# A nanobody against an Aha1-like domain

A tryptophan on a helix is the most distinctive residue of this site, a broad aromatic surface with a leucine beside it and charged and polar side chains nearby. The target is an Activator of Hsp90 ATPase homologue 1/2-like C-terminal domain-containing protein, and the binder is a 123-residue nanobody. Every structure and change in binding described here is computed, not measured.

Target sequence: MKGVRMASGKDLQVSTFGYISRCPVQVYEAIADPRQLERYFATGGVSGRLETGSTVYWDFVDFPGAFPVQVVSATQAEHIELRWGQANELRSVNFEFEPFRNFTRTKLTITEGSWPLTPAGAQEALGSQMGWTGMLSALKAWLEYGVNLRDGFYKQ

Starting nanobody: QVQLQESGGGLVQAGGSLRLTCALSERLDGGVFLGWFRQPPGKEREFVASLYDDGDYIHYTDSVKGRFTISRDNAENTLYLQMNSLKTEDTAVYYCAALDLDETIGLDDEFYWGQGTQVTVSS

The predicted pose of the binder on its target:
Amino acid sequence: MKGVRMASGKDLQVSTFGYISRCPVQVYEAIADPRQLERYFATGGVSGRLETGSTVYWDFVDFPGAFPVQVVSATQAEHIELRWGQANELRSVNFEFEPFRNFTRTKLTITEGSWPLTPAGAQEALGSQMGWTGMLSALKAWLEYGVNLRDGFYKQ
Amino acid sequence: QVQLQESGGGLVQAGGSLRLTCALSERLDGGVFLGWFRQPPGKEREFVASLYDDGDYIHYTDSVKGRFTISRDNAENTLYLQMNSLKTEDTAVYYCAALDLDETIGLDDEFYWGQGTQVTVSS
Repeated sequence: MKGVRMASGKDLQVSTFGYISRCPVQVYEAIADPRQLERYFATGGVSGRLETGSTVYWDFVDFPGAFPVQVVSATQAEHIELRWGQANELRSVNFEFEPFRNFTRTKLTITEGSWPLTPAGAQEALGSQMGWTGMLSALKAWLEYGVNLRDGFYKQ
Repeated sequence: QVQLQESGGGLVQAGGSLRLTCALSERLDGGVFLGWFRQPPGKEREFVASLYDDGDYIHYTDSVKGRFTISRDNAENTLYLQMNSLKTEDTAVYYCAALDLDETIGLDDEFYWGQGTQVTVSS
């Protein structure tokens, strides 16, 4: 099960990755810059740039309702850690940017956790796996082809 | 097409300082990423410091925070890296680089890279 992993302590964590033919700075900025992120992912609006210690809001036209996102850390071209969810059930999301081919390409890995080992928790984890893989696909399409792949993807 | 030329490298003792200079062939404004990268011996090129959106966003890799300062002089079209408290692990070829982040979406663009300047920190 490469896409869904058992976390230490019997909780679920999801992990997905993709290769993007852009350097880690470009991939990082496509996520951290609200002017980009709202073009391919949070299409209902992004309230601000991802900076360590800030809180930003993500809104999705296909799933309305702005969500607060806490930025635990944001290190240029290396790593972003976010926390989001219900106030008493925050989950961690980690973006890891691995350079290769002399800083010209990126392997981006996204992980989120955790959920309880229950049927409901597993369903939520599977939904998260789908959502982040969709985000990776849309990010690649945005950077490499300049298109909004998410447009019309979940709702017509 | 912008050209970049680094200078100011050399041999320095640990604890010492160097100032790297990058001359740009033309002025780059707006959504331009300007940065310093380095390639340590036997390793891939890595990020050191960046300046984006005319200096509104300045970032450093963790290992150089508090020791290195990136700045630019728009009148002289020049990017600087002030390197203080140098350590032997700072030994590398240092490159300056420029990228117009707004003009790379959907295009097959790459960084404009300089030729590099050697920095060697002896113990």

Numbering runs sequentially along each chain rather than by an antibody scheme, and residues belong to the nanobody unless identified as the target's. Each step mutates the running best and is compared with it.

## First contacts in CDR2 and CDR3

Step 1 combines Y52W and H59E in CDR2. Tyr52 only grazes target Glu29, Asp33, Arg35 and Arg49, while His59 rests on target Gln76. The variant is predicted to bind worse and has no reliable docked position. Extra bulk or the new negative charge could be responsible.

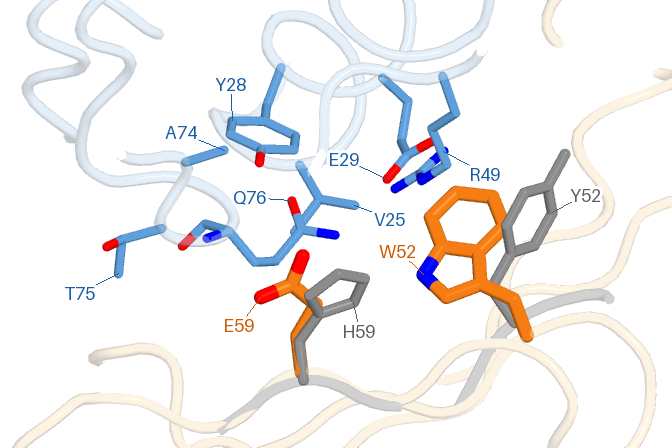
Y52W and H59E overlaid on the earlier pose near target Glu29, Arg49 and Gln76, with old side chains gray, new ones orange and target residues blue. Dashes in these pictures mark polar contacts in a single prediction; the discussion ignores those that don't recur across predictions.

Step 2, D102S, replaces a CDR3 aspartate that has no lasting contact with the target. It underperforms in silico, and its placement is uncertain. Simply removing this charge does not appear to help.

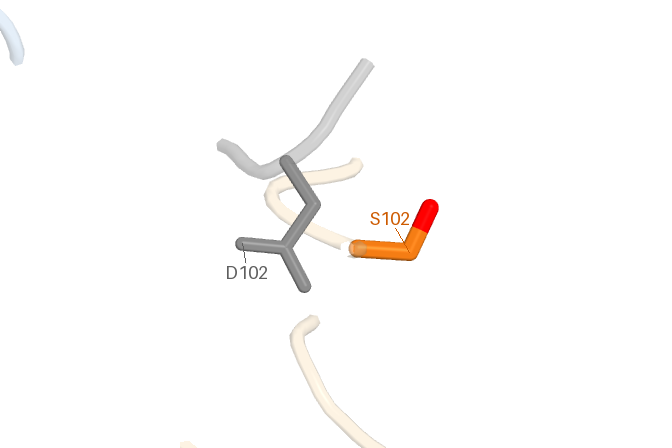
D102S overlaid on the earlier pose, with no target residue close enough to draw.

Step 3, I105T, changes the CDR3 isoleucine lying against target Trp142. The modelled interface deteriorates, leaving no trustworthy pose. Threonine is shorter and carries a hydroxyl, so it probably covers the indole ring less well.

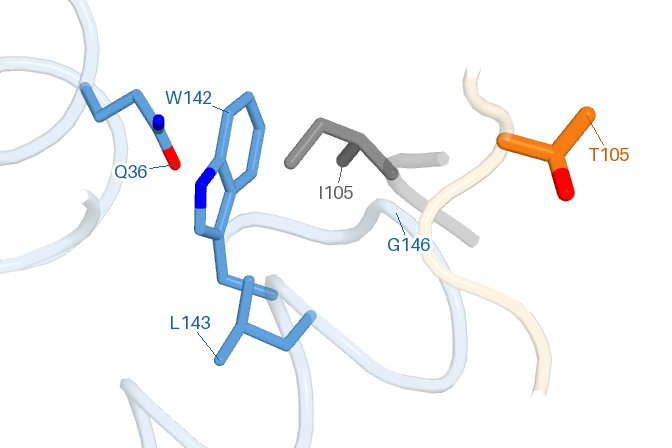
I105T overlaid on the earlier pose beside target Trp142 and Leu143.

Step 4 pairs Y57D with I105V, altering the tyrosine against target Arg49 and the isoleucine against target Trp142. The pair is predicted to be damaging, and the binding mode is unresolved. Both mutations remove nonpolar surface, and either might explain the loss.

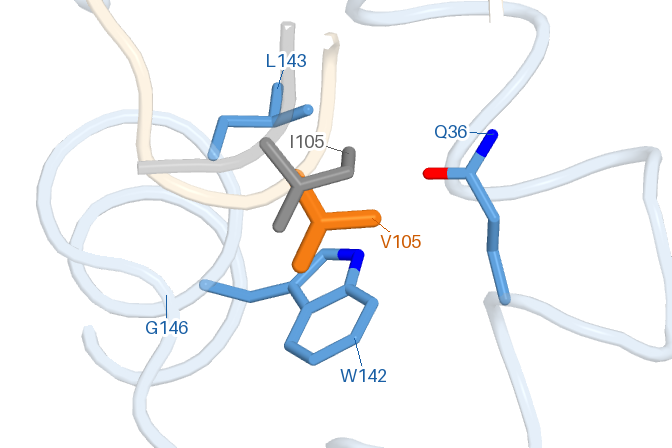
I105V overlaid on the earlier pose beside target Trp142 and Leu143.

Step 5 makes Y52F and Y57I, changing the tyrosine that brushes target Glu29 and the one leaning on target Arg49. Predicted binding is worse, again without a dependable pose. Losing the hydroxyls or the ring at 57 may matter, but these effects cannot be separated.

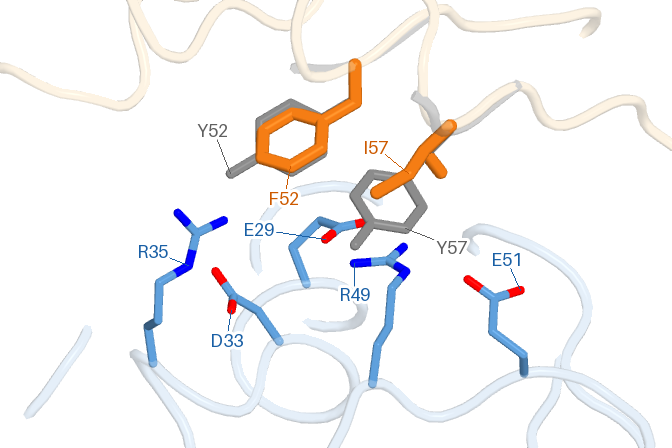
Y52F and Y57I overlaid on the earlier pose near target Glu29, Arg35 and Arg49.

Step 6, D102Y, returns to the aspartate without a steady partner. The modelled interface improves greatly, and this becomes the running best. Tyr102 hydrogen-bonds to target Asp33 and lies against target Gln36. A long aromatic side chain with a polar tip apparently reaches a patch that aspartate and serine cannot use.

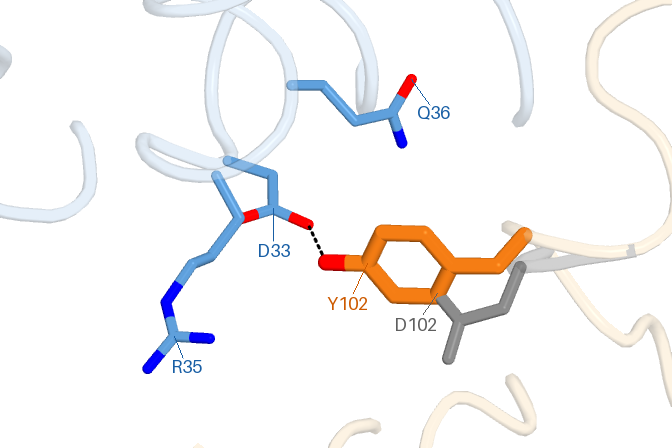
D102Y with target Asp33, Arg35 and Gln36.

## Around the target's Val25 and Gln26

Step 7 combines F33L in CDR1 with D54R in CDR2. Phe33 sits on target Val25, and Asp54 has no consistent contact. The variant outperforms in silico, so both mutations are carried forward. Leu33 still meets target Val25, Arg54 finds no steady partner, and Tyr57 gains contact with target Gln76. The smaller leucine may let CDR2 settle closer, though neither mutation is tested alone.

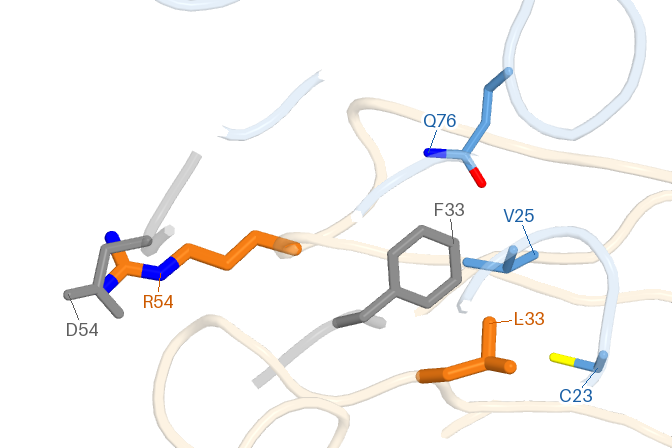
F33L and D54R, with target Cys23, Val25 and Gln76.

Step 8, D109G, removes a CDR3 side chain that now touches target Arg22 and hydrogen-bonds to target Gln26. It is predicted to bind worse. Gly109 makes no lasting contact, so the cost may come from lost polar interactions, a more flexible loop, or both.

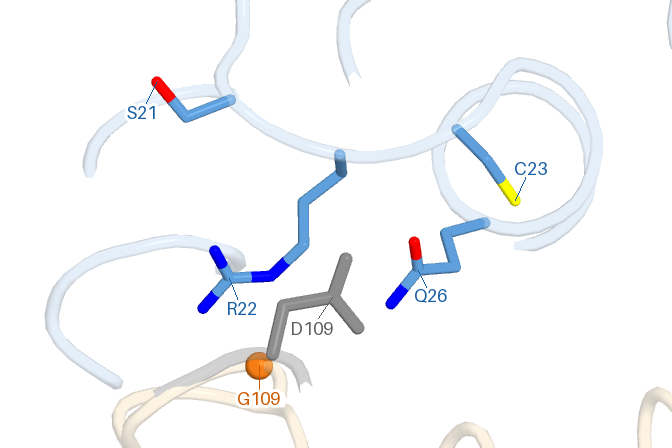
D109G near target Arg22 and Gln26.

Step 9 introduces Y52F and I105P. Tyr52 now lies against target Val25 and Glu29, and Ile105 against target Gln36 and Trp142. The modelled interface deteriorates sharply. Phe52 keeps its contacts, while Pro105 touches target Trp142 and Leu143. CDR3 gains contacts around target Trp142 and Tyr145, but Tyr102 loses target Asp33 and Gln36, and Thr104 loses its hydrogen bond to target Gln26. Proline plausibly reshapes the loop, although Y52F may contribute.

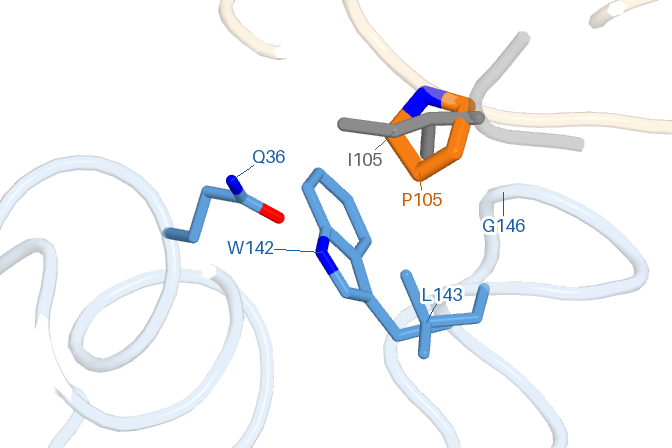
I105P with target Gln36, Trp142 and Leu143.

Step 10 tries L101Q and Y102R. Leu101 rests on target Gln26 and Glu29, while Tyr102 hydrogen-bonds to target Asp33 and Arg35 and touches target Gln36. Predicted binding is far worse, and no convincing pose emerges. Glutamine gives up a hydrophobic side chain, and arginine may be repelled by target Arg35.

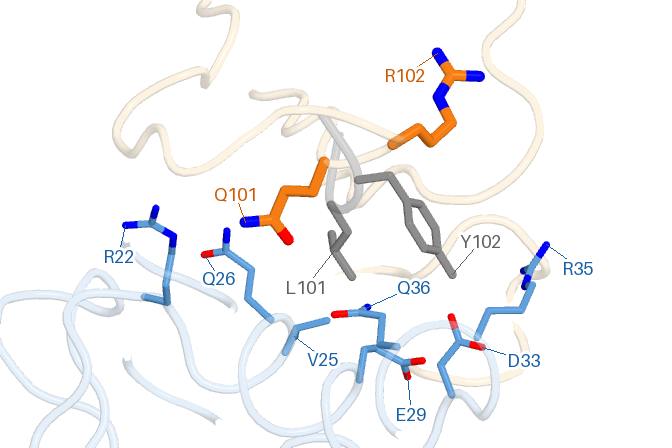
L101Q and Y102R overlaid on the earlier pose near target Gln26, Glu29, Asp33 and Arg35.

Step 11, L107F, alters a residue whose backbone hydrogen-bonds to target Arg22. It is predicted to be tolerated, with essentially no change, and is not kept. Phe107 preserves that bond, which needs no particular side chain.

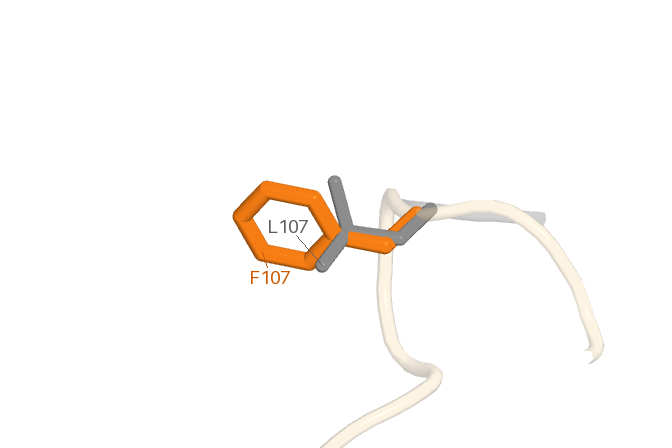
L107F, with no target residue close enough to draw.

Step 12 combines L101I and T104S. Leu101 touches target Gln26 and Glu29, and Thr104 hydrogen-bonds to target Gln26 and, through its backbone, to target Arg22. The pair is predicted to be advantageous and joins the running best. Ile101 keeps the same partners, and Ser104 retains the bond to target Gln26. Tyr102 trades its hydrogen bond to target Asp33 for one to target Arg39 and leans on target Arg35. Arg54 meets target Arg49 despite their like charges, while Asp109 leaves target Arg22 and framework Arg45 loses its bond to target Asn102. A subtle reseating of CDR3 may explain the gain, which cannot be assigned to either mutation.

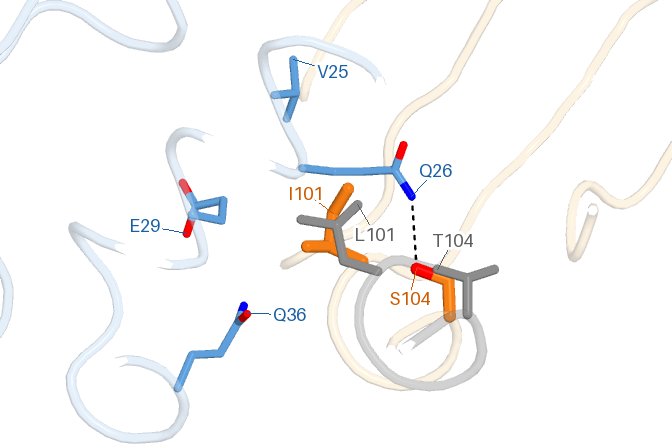
L101I and T104S with target Val25, Gln26, Glu29 and Gln36.

## The CDR2 face and its neighbours

Step 13 brings together Y52F and D109G. Tyr52 now touches target Val25, Glu29 and Gln76, whereas Asp109 has no steady partner. The variant underperforms in silico. Phe52 loses target Gln76, Gly109 only skims target Arg22 and Gln26, and Arg54 leaves target Arg49. The missing hydroxyl may matter, but D109G was already unfavorable alone.

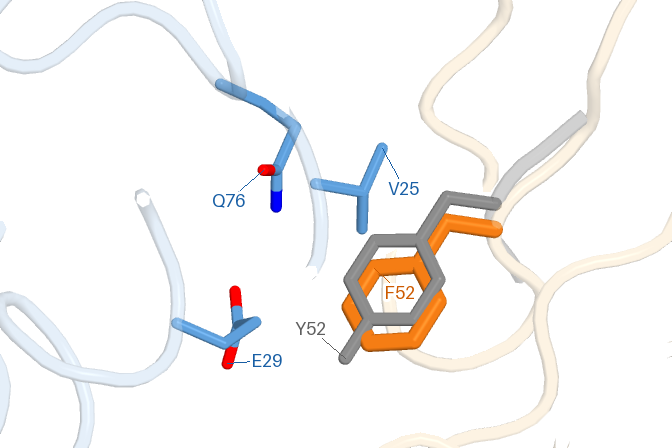
Y52F with target Val25, Glu29 and Gln76.

Step 14 makes H59R and I101S. His59 now rests on target Phe103, and Ile101 on target Gln26 and Glu29. The pair is predicted to be highly damaging, and its docking is uncertain. As in step 10, position 101 turns polar, which suggests a need for nonpolar bulk there, although a second mutation clouds both cases.

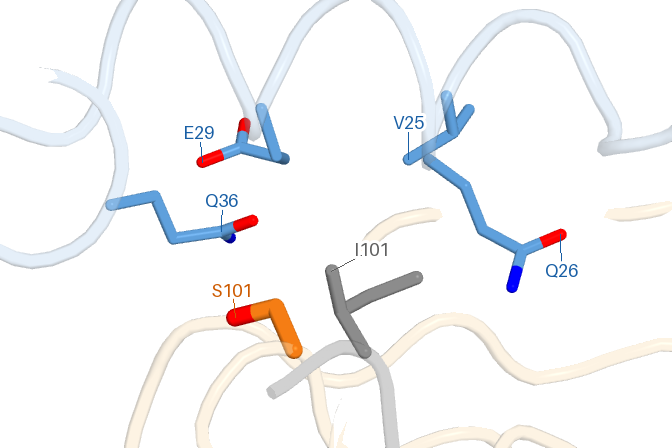
I101S overlaid on the earlier pose near target Val25, Gln26 and Glu29.

Step 15, L33W, enlarges the side chain on target Val25. It is predicted to bind much worse. Trp33 still touches that valine and Tyr102 regains its bond to target Asp33, but framework Phe47 no longer packs against target Asn102, and Arg54 leaves target Arg49. The indole probably takes up too much room and shifts the nanobody.

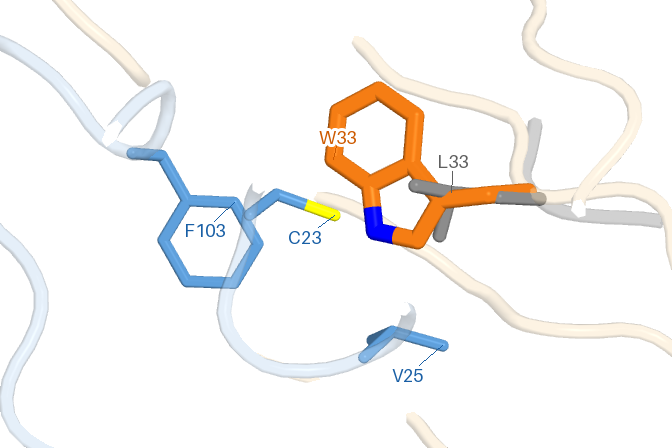
L33W with target Cys23, Val25 and Phe103.

Step 16 pairs Y52D with Y57F. Tyr52 touches target Val25, Glu29 and Gln76, and Tyr57 spans target Val25, Gln76, Ala77 and Phe103. The modelled interface deteriorates severely. Phe57 keeps all those partners. Asp52 hydrogen-bonds to target Gln76, but gives up the ring's packing and puts negative charge beside target Glu29, making it the likelier cause.

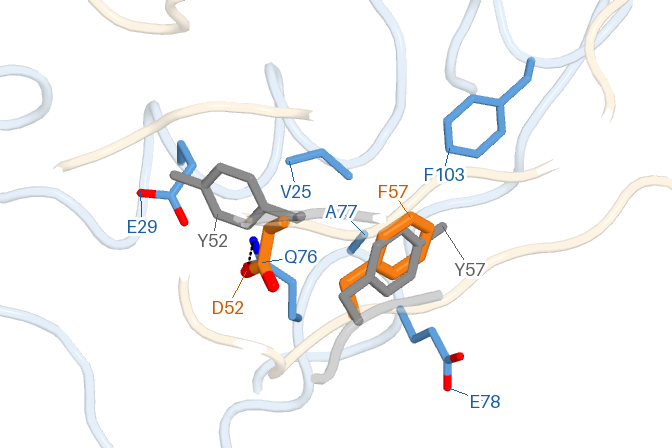
Y52D and Y57F with target Val25, Glu29, Gln76 and Phe103.

## CDR3 beside the target's Arg22

Step 17, L107P, revisits the residue whose backbone bonds to target Arg22. Predicted binding is about the same, and the running best stays. Pro107 loses that bond and rests on target Tyr145, while the Gly106 backbone and an Asp109 salt bridge engage target Arg22 instead. These replacements may offset the loss.

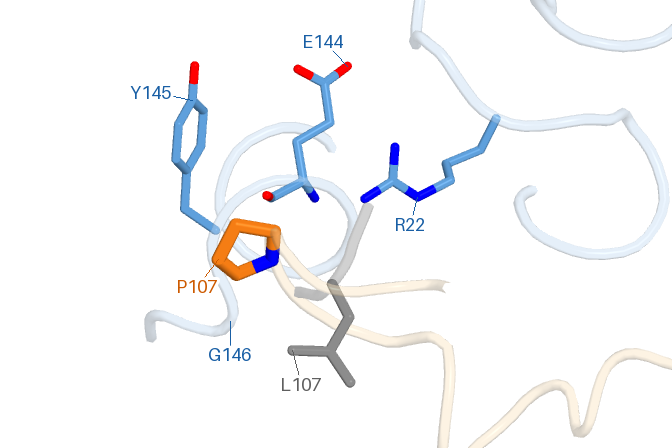
L107P with target Arg22 and Tyr145.

## What the target wants

The best design overall comes from step 12 and carries F33L, D54R, L101I, D102Y and T104S. It is predicted to bind far better than the start, with a confidently modelled interface.

Final nanobody: QVQLQESGGGLVQAGGSLRLTCALSERLDGGVLLGWFRQPPGKEREFVASLYDRGDYIHYTDSVKGRFTISRDNAENTLYLQMNSLKTEDTAVYYCAALDIYESIGLDDEFYWGQGTQVTVSS

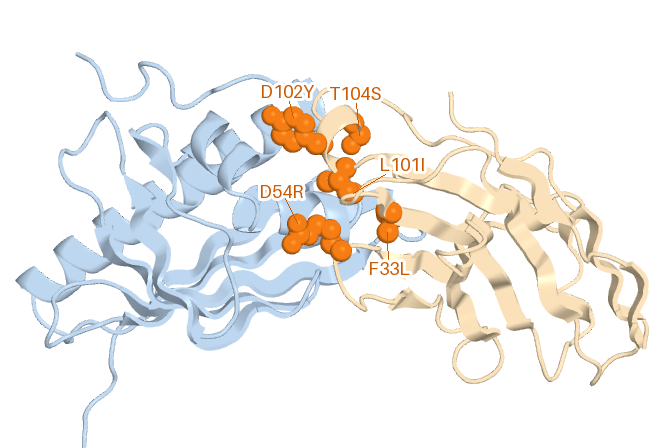
The final complex, with the target pale blue, the nanobody pale orange and the mutated side chains as orange spheres.

The predictions most clearly favor tyrosine at 102, packing against target Arg35 and Gln36 and hydrogen-bonding nearby. Elsewhere in CDR3 they favor isoleucine at 105 on target Trp142 and Leu143, aliphatic bulk at 101 alongside Leu99 on target Gln26, and a small hydroxyl side chain at 104. The Gly106 backbone bonds to target Leu143, while position 107 accepts leucine, phenylalanine or proline.

Around target Val25, they favor a moderate hydrophobic residue at 33 and rings at 52 and 57, with His59 and Phe47 covering target Phe103. Tyrosine is the safest choice at 52 and 57, although neither position is changed alone.

They disfavor tryptophan at 33, serine at 102, threonine at 105 and glycine at 109. On the weaker evidence of paired mutations, they also argue against polar residues at 101, arginine at 102, proline at 105, charged replacements at 59 and negative charge next to target Glu29.